Side-chain substitutions in a minibinder against Entamoeba NudC

A tryptophan in a loop near the start of the chain marks one edge of the site on this target, the putative nuclear movement protein NudC from Entamoeba. The site also takes in threonine-rich strands, a leucine-bearing helix and many acidic residues. The binder is an 89-residue minibinder.

Target sequence: MGDRWKPSPYVQYGYTEERYKWTQTPDDVTLTITLPDANLNTKTDLKVTIKSFTFELKIKDEVYIGGELEHGINVDESTWTRDGKTIEVIFAKGMKTHGEGEGCWWGCVIKGAHVIDIKRMESTKYLDDSLLKKLAEKDKDDEKEKEKKKNGDDEDEDEEEDE

Starting binder sequence: SKREAIRRYLAAIRELSRKVGDEEIREQVRYLVKEVRKYGARVSSLARLYRILEVAAGARSEELKRLLKENIAEAIARIIKYGRARAAQ

Modelled complex:
């Protein structure tokens, strides 16, 4: 019953780069970074910079990951945290300007990185406003069709069991 | 303000969760409200959850209800994850 909660095997929501992996939803991008050394001190050795179109992680003043973001983000709502050797970054997508229904998906995080195929991300698992409207309208239309079949207007019987 | 918007969305989300008529969704929303009051949330994420719940409360087909229930659970989990990450920083 429940494997619809997993991405389709034909749809990539993210990718594994050399120094980070990422995934996404309509609302955010999650970046997972493995540090080269667990003993790095967060306050003295790491500098995380998150700007509207820029992300950068410096380790001891050297850029470890960084560049221009594919799309703009809401900086005030973006965040990061560390757990051991792992840094997790959450970029808040700009819903009104960058996250319109058909255009909310990212092909990459840092420009120049591997670009995934986003054409199949119209998955029902992550419902955007456009898909929600279509589903609600279909639900109404299907109810009307059931009423027609119940009244005998269509000679072809619906294979549905319930009258 | 952001705090006011969060408060309004939480109240609306709680009300809608009762209208959906699913005990599991109600329990998930109750937990969400507790987490968001403690750790906060993005207004846009709450707005999206509200819209999904609104469609769920009006849904008639069991197929649509089941799909929306799955999406509600995932949306709630992500909101909680975000708030916890924020607090850990």
């Amino acid at each position: 019953m429940g494997d619809r909660w997993k991405p389709s095997p034909y749809v990539q929501y993210g990718y594994t780069e050399e120094r980070y992996k990422w995934t996404q939803t309509p609302d955010d991008v999650t970046l997972t970074i493995t540090l080269p050394d667990a003993n790095l001190n967060t306050k003295t050795d790491l500098k995380v910079t998150i700007k509207s179109f820029t992300f950068e992680l410096k380790i001891k003043d050297e850029v470890y990951i960084g560049g221009e973001l594919e799309h703009g983000i809401n900086v005030d709502e973006s965040t990061w945290t560390r757990d051991g050797k792992t840094i997790e970054v959450i970029f808040a997508k700009g819903m009104k300007t960058h996250g319109e229904g058909e255009g909310c998906w990212w092909g990459c995080v840092i420009k120049g990185a591997h670009v995934i195929d986003i054409k199949r991300m119209e998955s029902t698992k992550y419902l955007d406003d456009s898909l929600l409207k279509k589903l609600a309208e279909k639900d109404k239309d299907d109810e009307k069709e059931k009423e027609k079949k119940k009244n005998g207007d269509d000679e072809d019987e619906d294979e549905e069991e319930d009258e | 303000s952001k705090r006011e918007a969060i408060r309004r969305y939480l109240a609306a989300i709680r009300e809608l969760s009762r209208k959906v008529g699913d005990e599991e969704i109600r329990e998930q929303v109750r937990y969400l409200v507790k987490e968001v009051r403690k750790y906060g949330a993005r207004v846009s994420s709450l707005a999206r959850l509200y819209r999904i719940l609104e469609v769920a409360a009006g849904a008639r087909s069991e197929e649509l209800k089941r799909l929306l229930k799955e999406n509600i659970a995932e949306a709630i989990a992500r909101i909680i994850k975000y708030g916890r990450a924020r607090a850990a920083q």

All structures and binding outcomes here are predictions, with no experimental measurements behind them. Each mutant is made from the running best, initially the starting design, and compared with it. Substitutions are always in the binder.

1. R48I/A85W is predicted to bind far worse. In the starting design, R48 on binder helix 3 forms a salt bridge with target D27 and a hydrogen bond to the backbone of target L127, and isoleucine can do neither. A85, on helix 4, only grazes target T79, T81 and I90, where tryptophan may be too bulky. The mutant cannot be placed reliably on the target, so either substitution could be responsible.

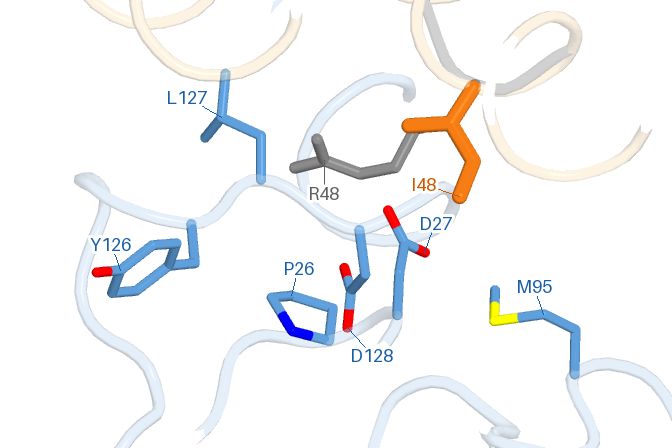
R48I is overlaid on the earlier design's pose near target D27 and L127, with the old side chain gray, the new one orange and target residues blue. Throughout, dashed lines are the polar contacts of just the one model drawn; some don't hold up in repeat predictions, and the text doesn't count them.

2. R48M/L67I also ranks far worse. Methionine keeps much of arginine's length but lacks the charge that pairs with target D27. On helix 4, L67 rests against target T124, and isoleucine moves the branch point closer to the backbone, which helices tend to favor less. Both are plausible costs, but no dependable model of the complex emerges to separate them.

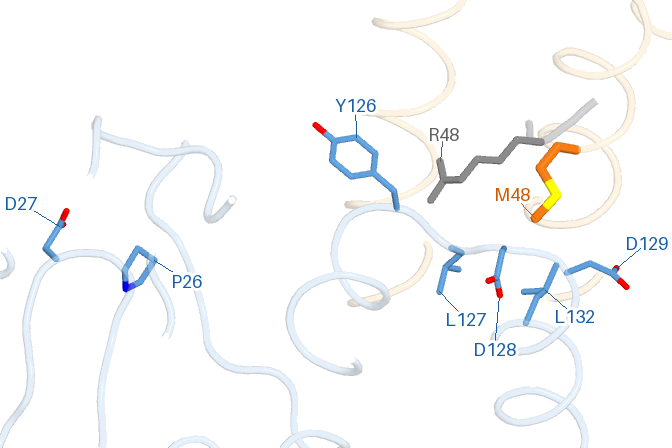
R48M is shown with target P26, D27, L127 and D129.

3. R42Y/E74L is expected to reduce affinity sharply. R42, in a binder loop, hydrogen-bonds to the backbone of target D27 and lies against target E77 and A92. E74, on helix 4, both touches and hydrogen-bonds to target Y126. The mutant's binding mode is uncertain, but leucine cannot keep that side-chain bond, and a rigid ring may fit poorly where arginine could bend.

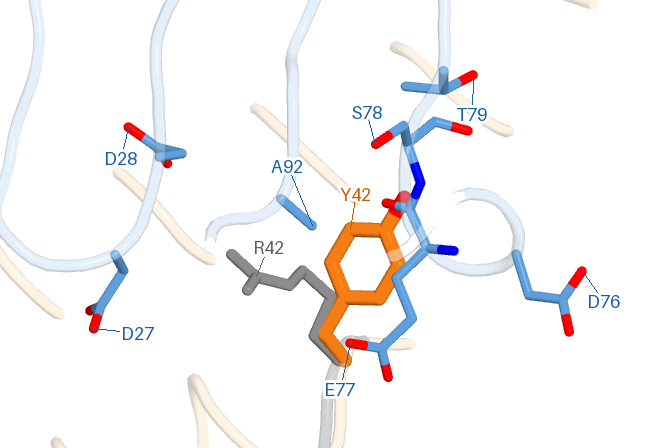
R42Y is superimposed on the earlier design's pose beside target D27, E77 and A92.

4. With N71H/R86K, the design is predicted to bind much worse. Both positions are on helix 4, where N71 meets target L127 and R86 hydrogen-bonds to the backbone of target D76 and S78. Lysine preserves the charge but lacks arginine's broad, flat array of hydrogen-bond donors, while histidine is bulkier than asparagine. Without a trustworthy pose, these remain possible explanations.

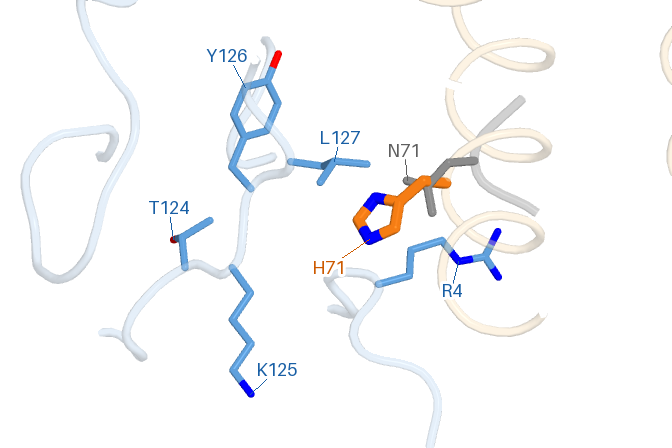
N71H appears with target T124, K125, Y126 and L127.

5. S44A/R48E ranks far worse than the running best. S44, on helix 3, makes only glancing contact with target E77, whereas R48 is paired with target D27. Glutamate would put a negative charge beside that aspartate. Repulsion is a reasonable inference, although the mutant has no settled placement and the loss of serine is not tested alone.

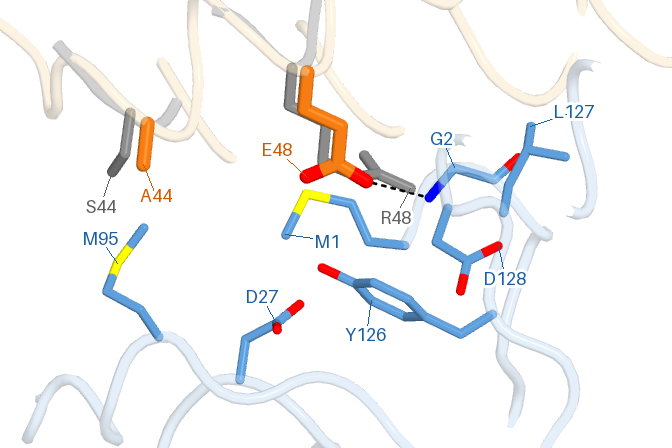
R48E and S44A are shown with target D27, Y126, L127 and D128.

6. N71Q/E74Y is expected to reduce affinity greatly. These positions lie about a turn apart on helix 4 and face the target loop carrying Y126 and L127. Glutamine lengthens one side chain, and tyrosine replaces the other's carboxylate with a large ring. The pair may crowd the loop, but the modelled complex is too uncertain to show it.

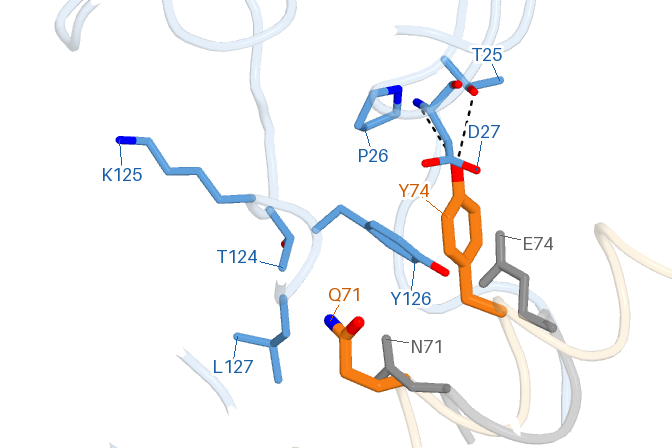
N71Q and E74Y are drawn near target K125, Y126 and L127.

7. R60K/R66D ranks about the same and is not carried forward. Binder loop residue 60 hydrogen-bonds to target D139 through its own backbone, and lysine retains both that bond and the contact with target E143. Position 66, on helix 4, has no lasting contact as either arginine or aspartate, which probably explains why the charge reversal is tolerated. Binder R48 loses its hydrogen bond to target L127 with no evident net cost.

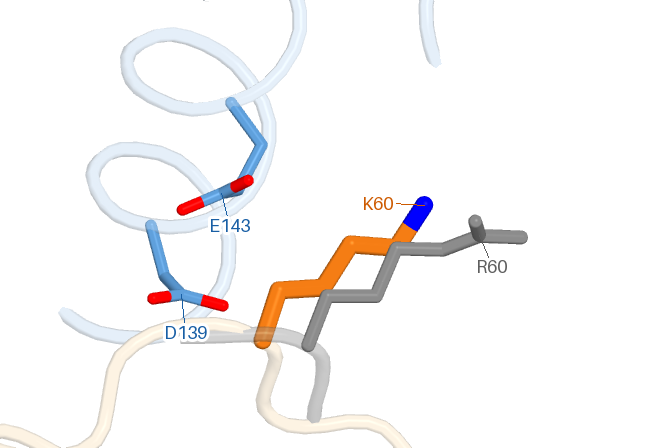
R60K is shown beside target D139 and E143.

8. A59G/Y82G is predicted to bind far worse. A59, in a binder loop, scarcely reaches target D139. Y82, on helix 4, is much more involved: it lies against target E77, T79 and I90 and hydrogen-bonds to the E77 backbone. Glycine removes that whole side chain and adds flexibility at both positions, which could explain why no reliable pose is found.

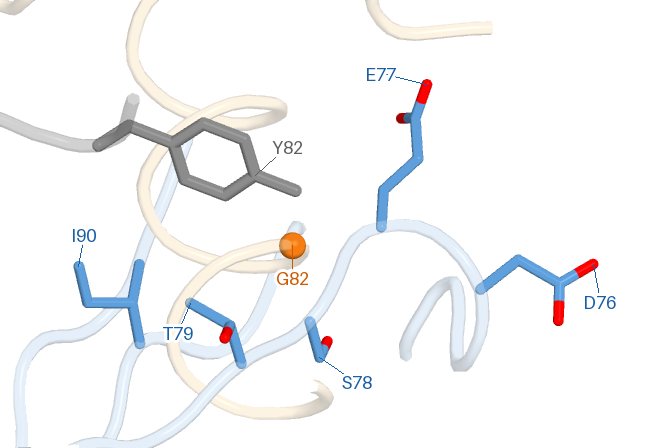
Y82G is overlaid on the earlier design's pose with target E77, T79 and I90.

9. R42P/Y82H ranks much worse, and its position on the target is unresolved. Proline constrains the binder loop and gives up arginine's hydrogen bond to the backbone of target D27. Histidine keeps a ring at position 82 but is shorter than tyrosine, so it may be unable to cover target I90 and also reach the E77 backbone. Either change could account for the drop.

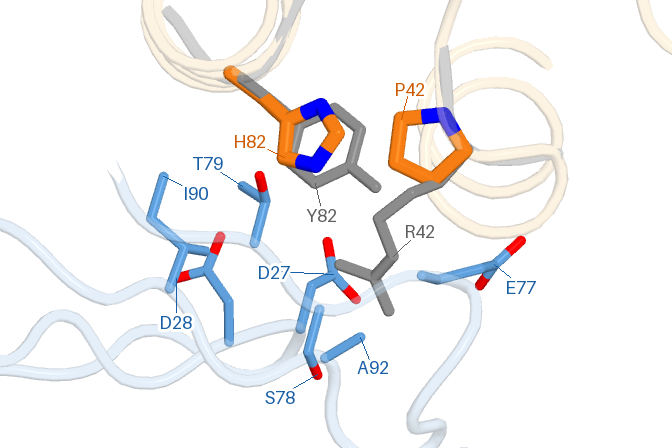
R42P and Y82H are laid over the earlier design's pose near target D27, E77, T79 and I90.

10. L64Y/E70Y is expected to reduce affinity. On helix 4, Y64 touches target L135 and D139 just as leucine does, and Y70 reaches target K125 where glutamate has no stable partner. Elsewhere, binder Q89 loses its hydrogen bond to target T79. The contacts do not clearly explain the decline, but they show that an added contact need not improve a design.

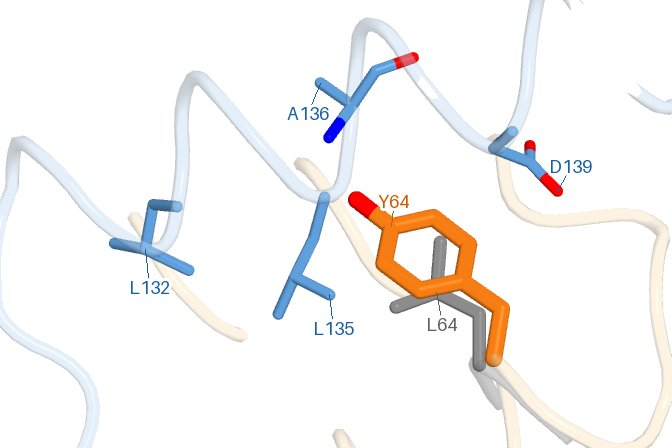
L64Y is shown with target L132, L135, A136 and D139.

11. I52L/R60L is predicted to bind far worse. I52, on helix 3, sits against target L132, and leucine changes its shape while staying hydrophobic. At position 60, leucine replaces a long, positive side chain beside target D139 and E143. Since lysine is tolerated there, losing the charge may matter, but there is no dependable pose and I52L could also contribute.

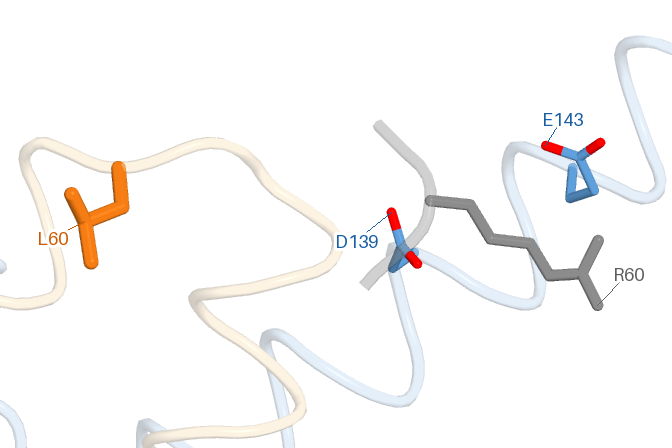
R60L is superimposed on the earlier design's pose next to target D139 and E143.

12. R66E/Y82S ranks far worse and yields no convincing complex. Serine keeps a hydroxyl but has neither tyrosine's reach toward the backbone of target E77 nor its ring to cover target T79 and I90. Binder position 66 makes no persistent contact and accepts an acidic residue in mutant 7, so Y82S is the likelier cause.

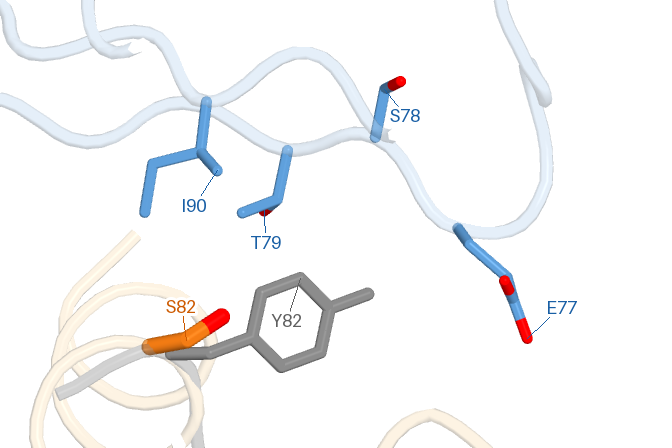
Y82S is overlaid on the earlier design's pose among target E77, S78, T79 and I90.

13. E70R/E74R is expected to reduce affinity by a wide margin. E70 has no regular partner on the target, while E74 hydrogen-bonds to target Y126. Positive charge might seem to suit so acidic a protein, but this part of helix 4 lies near target K125. Local repulsion is one possibility, which the poorly defined pose cannot confirm.

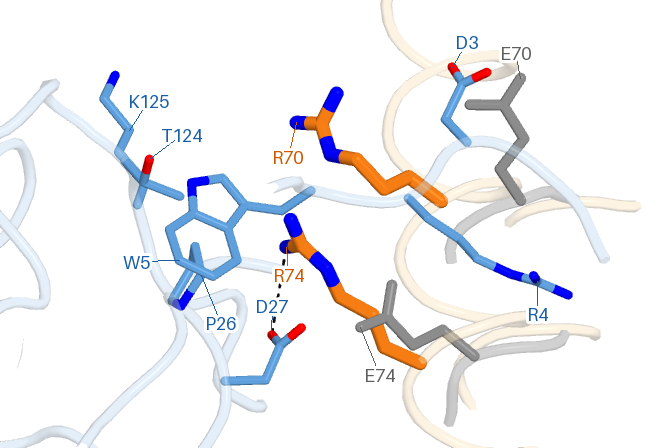
E74R and E70R appear with target R4, W5, T124 and K125.

14. L64V/A85M is predicted to bind better and becomes the running best. Where alanine only brushes the target strands, M85 spreads across target T79, W80, T81, E88 and I90. A flexible, unbranched side chain may follow this surface more easily than the tryptophan of mutant 1. V64 keeps contact with target D139 and exchanges L135 for K138, while binder L68 now meets target L135. Methionine's wider coverage is an appealing explanation, but the gain belongs to the pair.

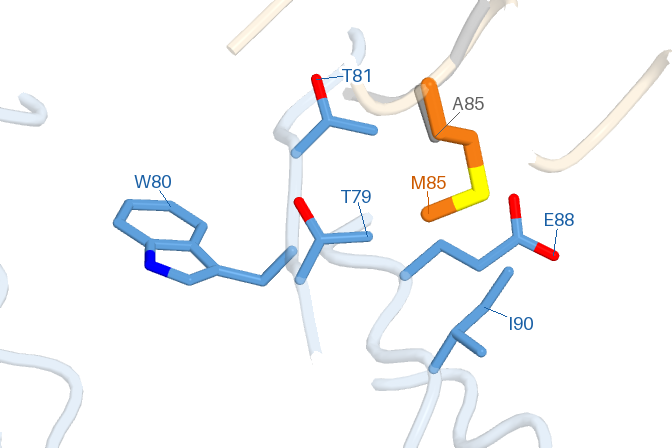
A85M is shown with target T79, W80, T81, E88 and I90.

15. Y50K/I52Y ranks better, and both helix 3 substitutions are carried forward. Y52 keeps isoleucine's contact with target L132, extends to target L127 and hydrogen-bonds to that residue's backbone. Tyrosine can suit such a spot because it offers a ring to the leucines and a hydroxyl to the main chain. Position 50 has no sustained contact before or after, so I52Y is the more likely contributor, though an indirect effect of Y50K is possible.

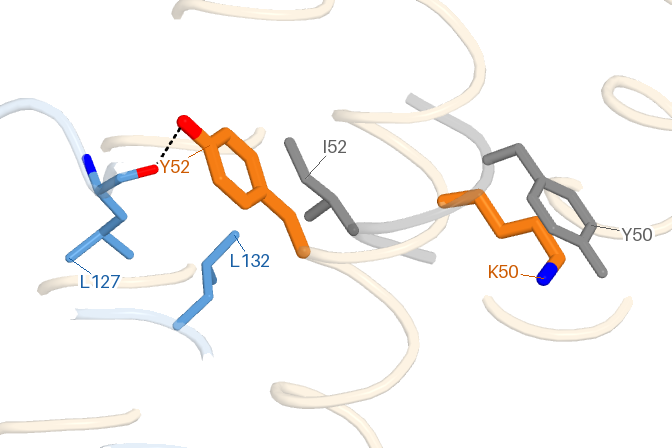
I52Y and Y50K are drawn with target L127 and L132.

16. R42M/L67Y is expected to enhance affinity and gives a new running best. Before this change, L67 has come to lie against target W5 and L127. Y67 touches target W5, P7, L131 and L135 and hydrogen-bonds to the backbone of target K125, apparently filling a broad hydrophobic patch. M42 gives up arginine's hydrogen bond to target D27 and a salt bridge with target E77, resting instead on target D28 and A92. Binder K2 now pairs with E77, perhaps compensating, and binder S61 gains a hydrogen bond to target D142. The pair comes out ahead even though binder N71 loses its contacts with target L127 and binder Y52 leaves target L132.

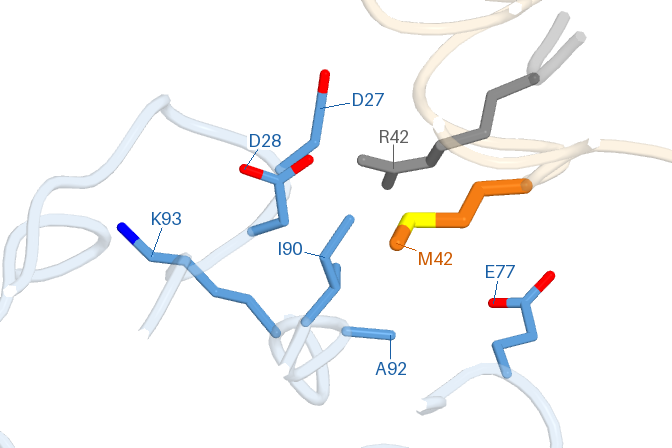
R42M is shown among target D27, D28, E77 and A92.

17. R48Y/Y52V is predicted to bind about as well as the running best, which stays unchanged. Y48 trades arginine's contact with target P26 and salt bridge with D27 for packing and a backbone hydrogen bond at target L127. V52 still touches L127, while binder M42 and R78 lose their interactions with target D28. Arginine at position 48 is therefore replaceable in this setting, perhaps because tyrosine can donate a hydrogen bond, unlike the isoleucine, methionine and glutamate side chains tried earlier.

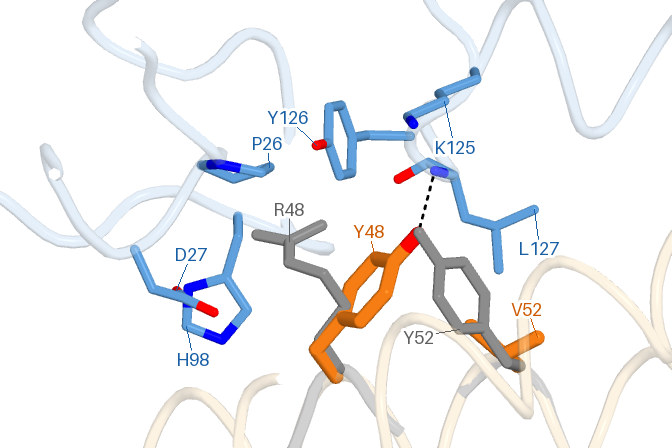
R48Y and Y52V appear with target P26, D27, Y126 and L127.

18. Y52I/Y67L, which restores two starting residues, ranks worse and is not kept. I52 touches target L127 and regains L132, but L67 retains only target W5, losing P7, L131, L135 and the hydrogen bond to K125. Binder E63 also parts from target W5, and binder Y82 from target T79, despite new contacts elsewhere with target D27 and D129. Because mutant 17 holds its rank without Y52, losing Y67 is probably the greater cost.

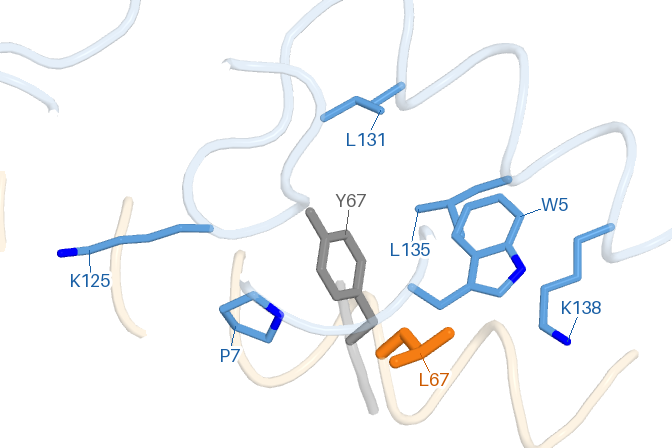
Y67L is shown with target W5, P7, K125, L131 and L135.

The best design overall is mutant 16, which carries R42M/Y50K/I52Y/L64V/L67Y/A85M and is predicted to bind far better than the starting design, with a confidently modelled interface.

Final binder sequence: SKREAIRRYLAAIRELSRKVGDEEIREQVRYLVKEVRKYGAMVSSLARLKRYLEVAAGARSEEVKRYLKENIAEAIARIIKYGRMRAAQ

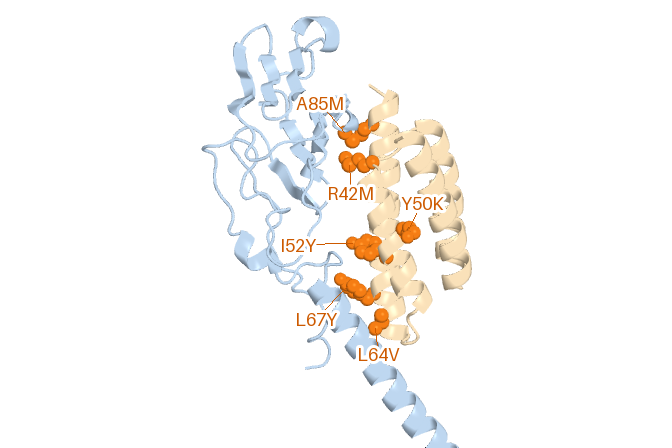
The whole final complex is shown with the target pale blue, the binder pale orange and the side chains that differ from the start as orange spheres.

The predictions favor a binder whose helix 4 carries most of the interface. They point to tyrosine at position 82 over target E77, T79 and I90, and tyrosine at 67 against target W5, P7, L131 and L135, each combining ring packing with a hydrogen bond to the target backbone. Flexible methionine suits position 85 on the target strands, alongside a compact valine at 64. Outside that helix, methionine fits at 42, and position 52 accepts tyrosine or a smaller hydrophobic residue against target L127. Since all substitutions come in pairs, these individual preferences are inferences.

Around this packing, the predictions favor locally matched charges: binder K2, R48, R51, R60, R78 and K81 pair with target E77, D27, D129, E143, D28 and E88, respectively, while binder E63 and E74 pair with target K138 and K125. Binder R86 adds a hydrogen bond to the backbone of target D76. The changes to avoid, judging by the mutants that rank worse, are shrinking Y82 or Y67, replacing E74, putting an acidic or purely nonpolar side chain at 48, removing the positive charge at 60, and placing rigid or bulky rings at 42, 64 or 85.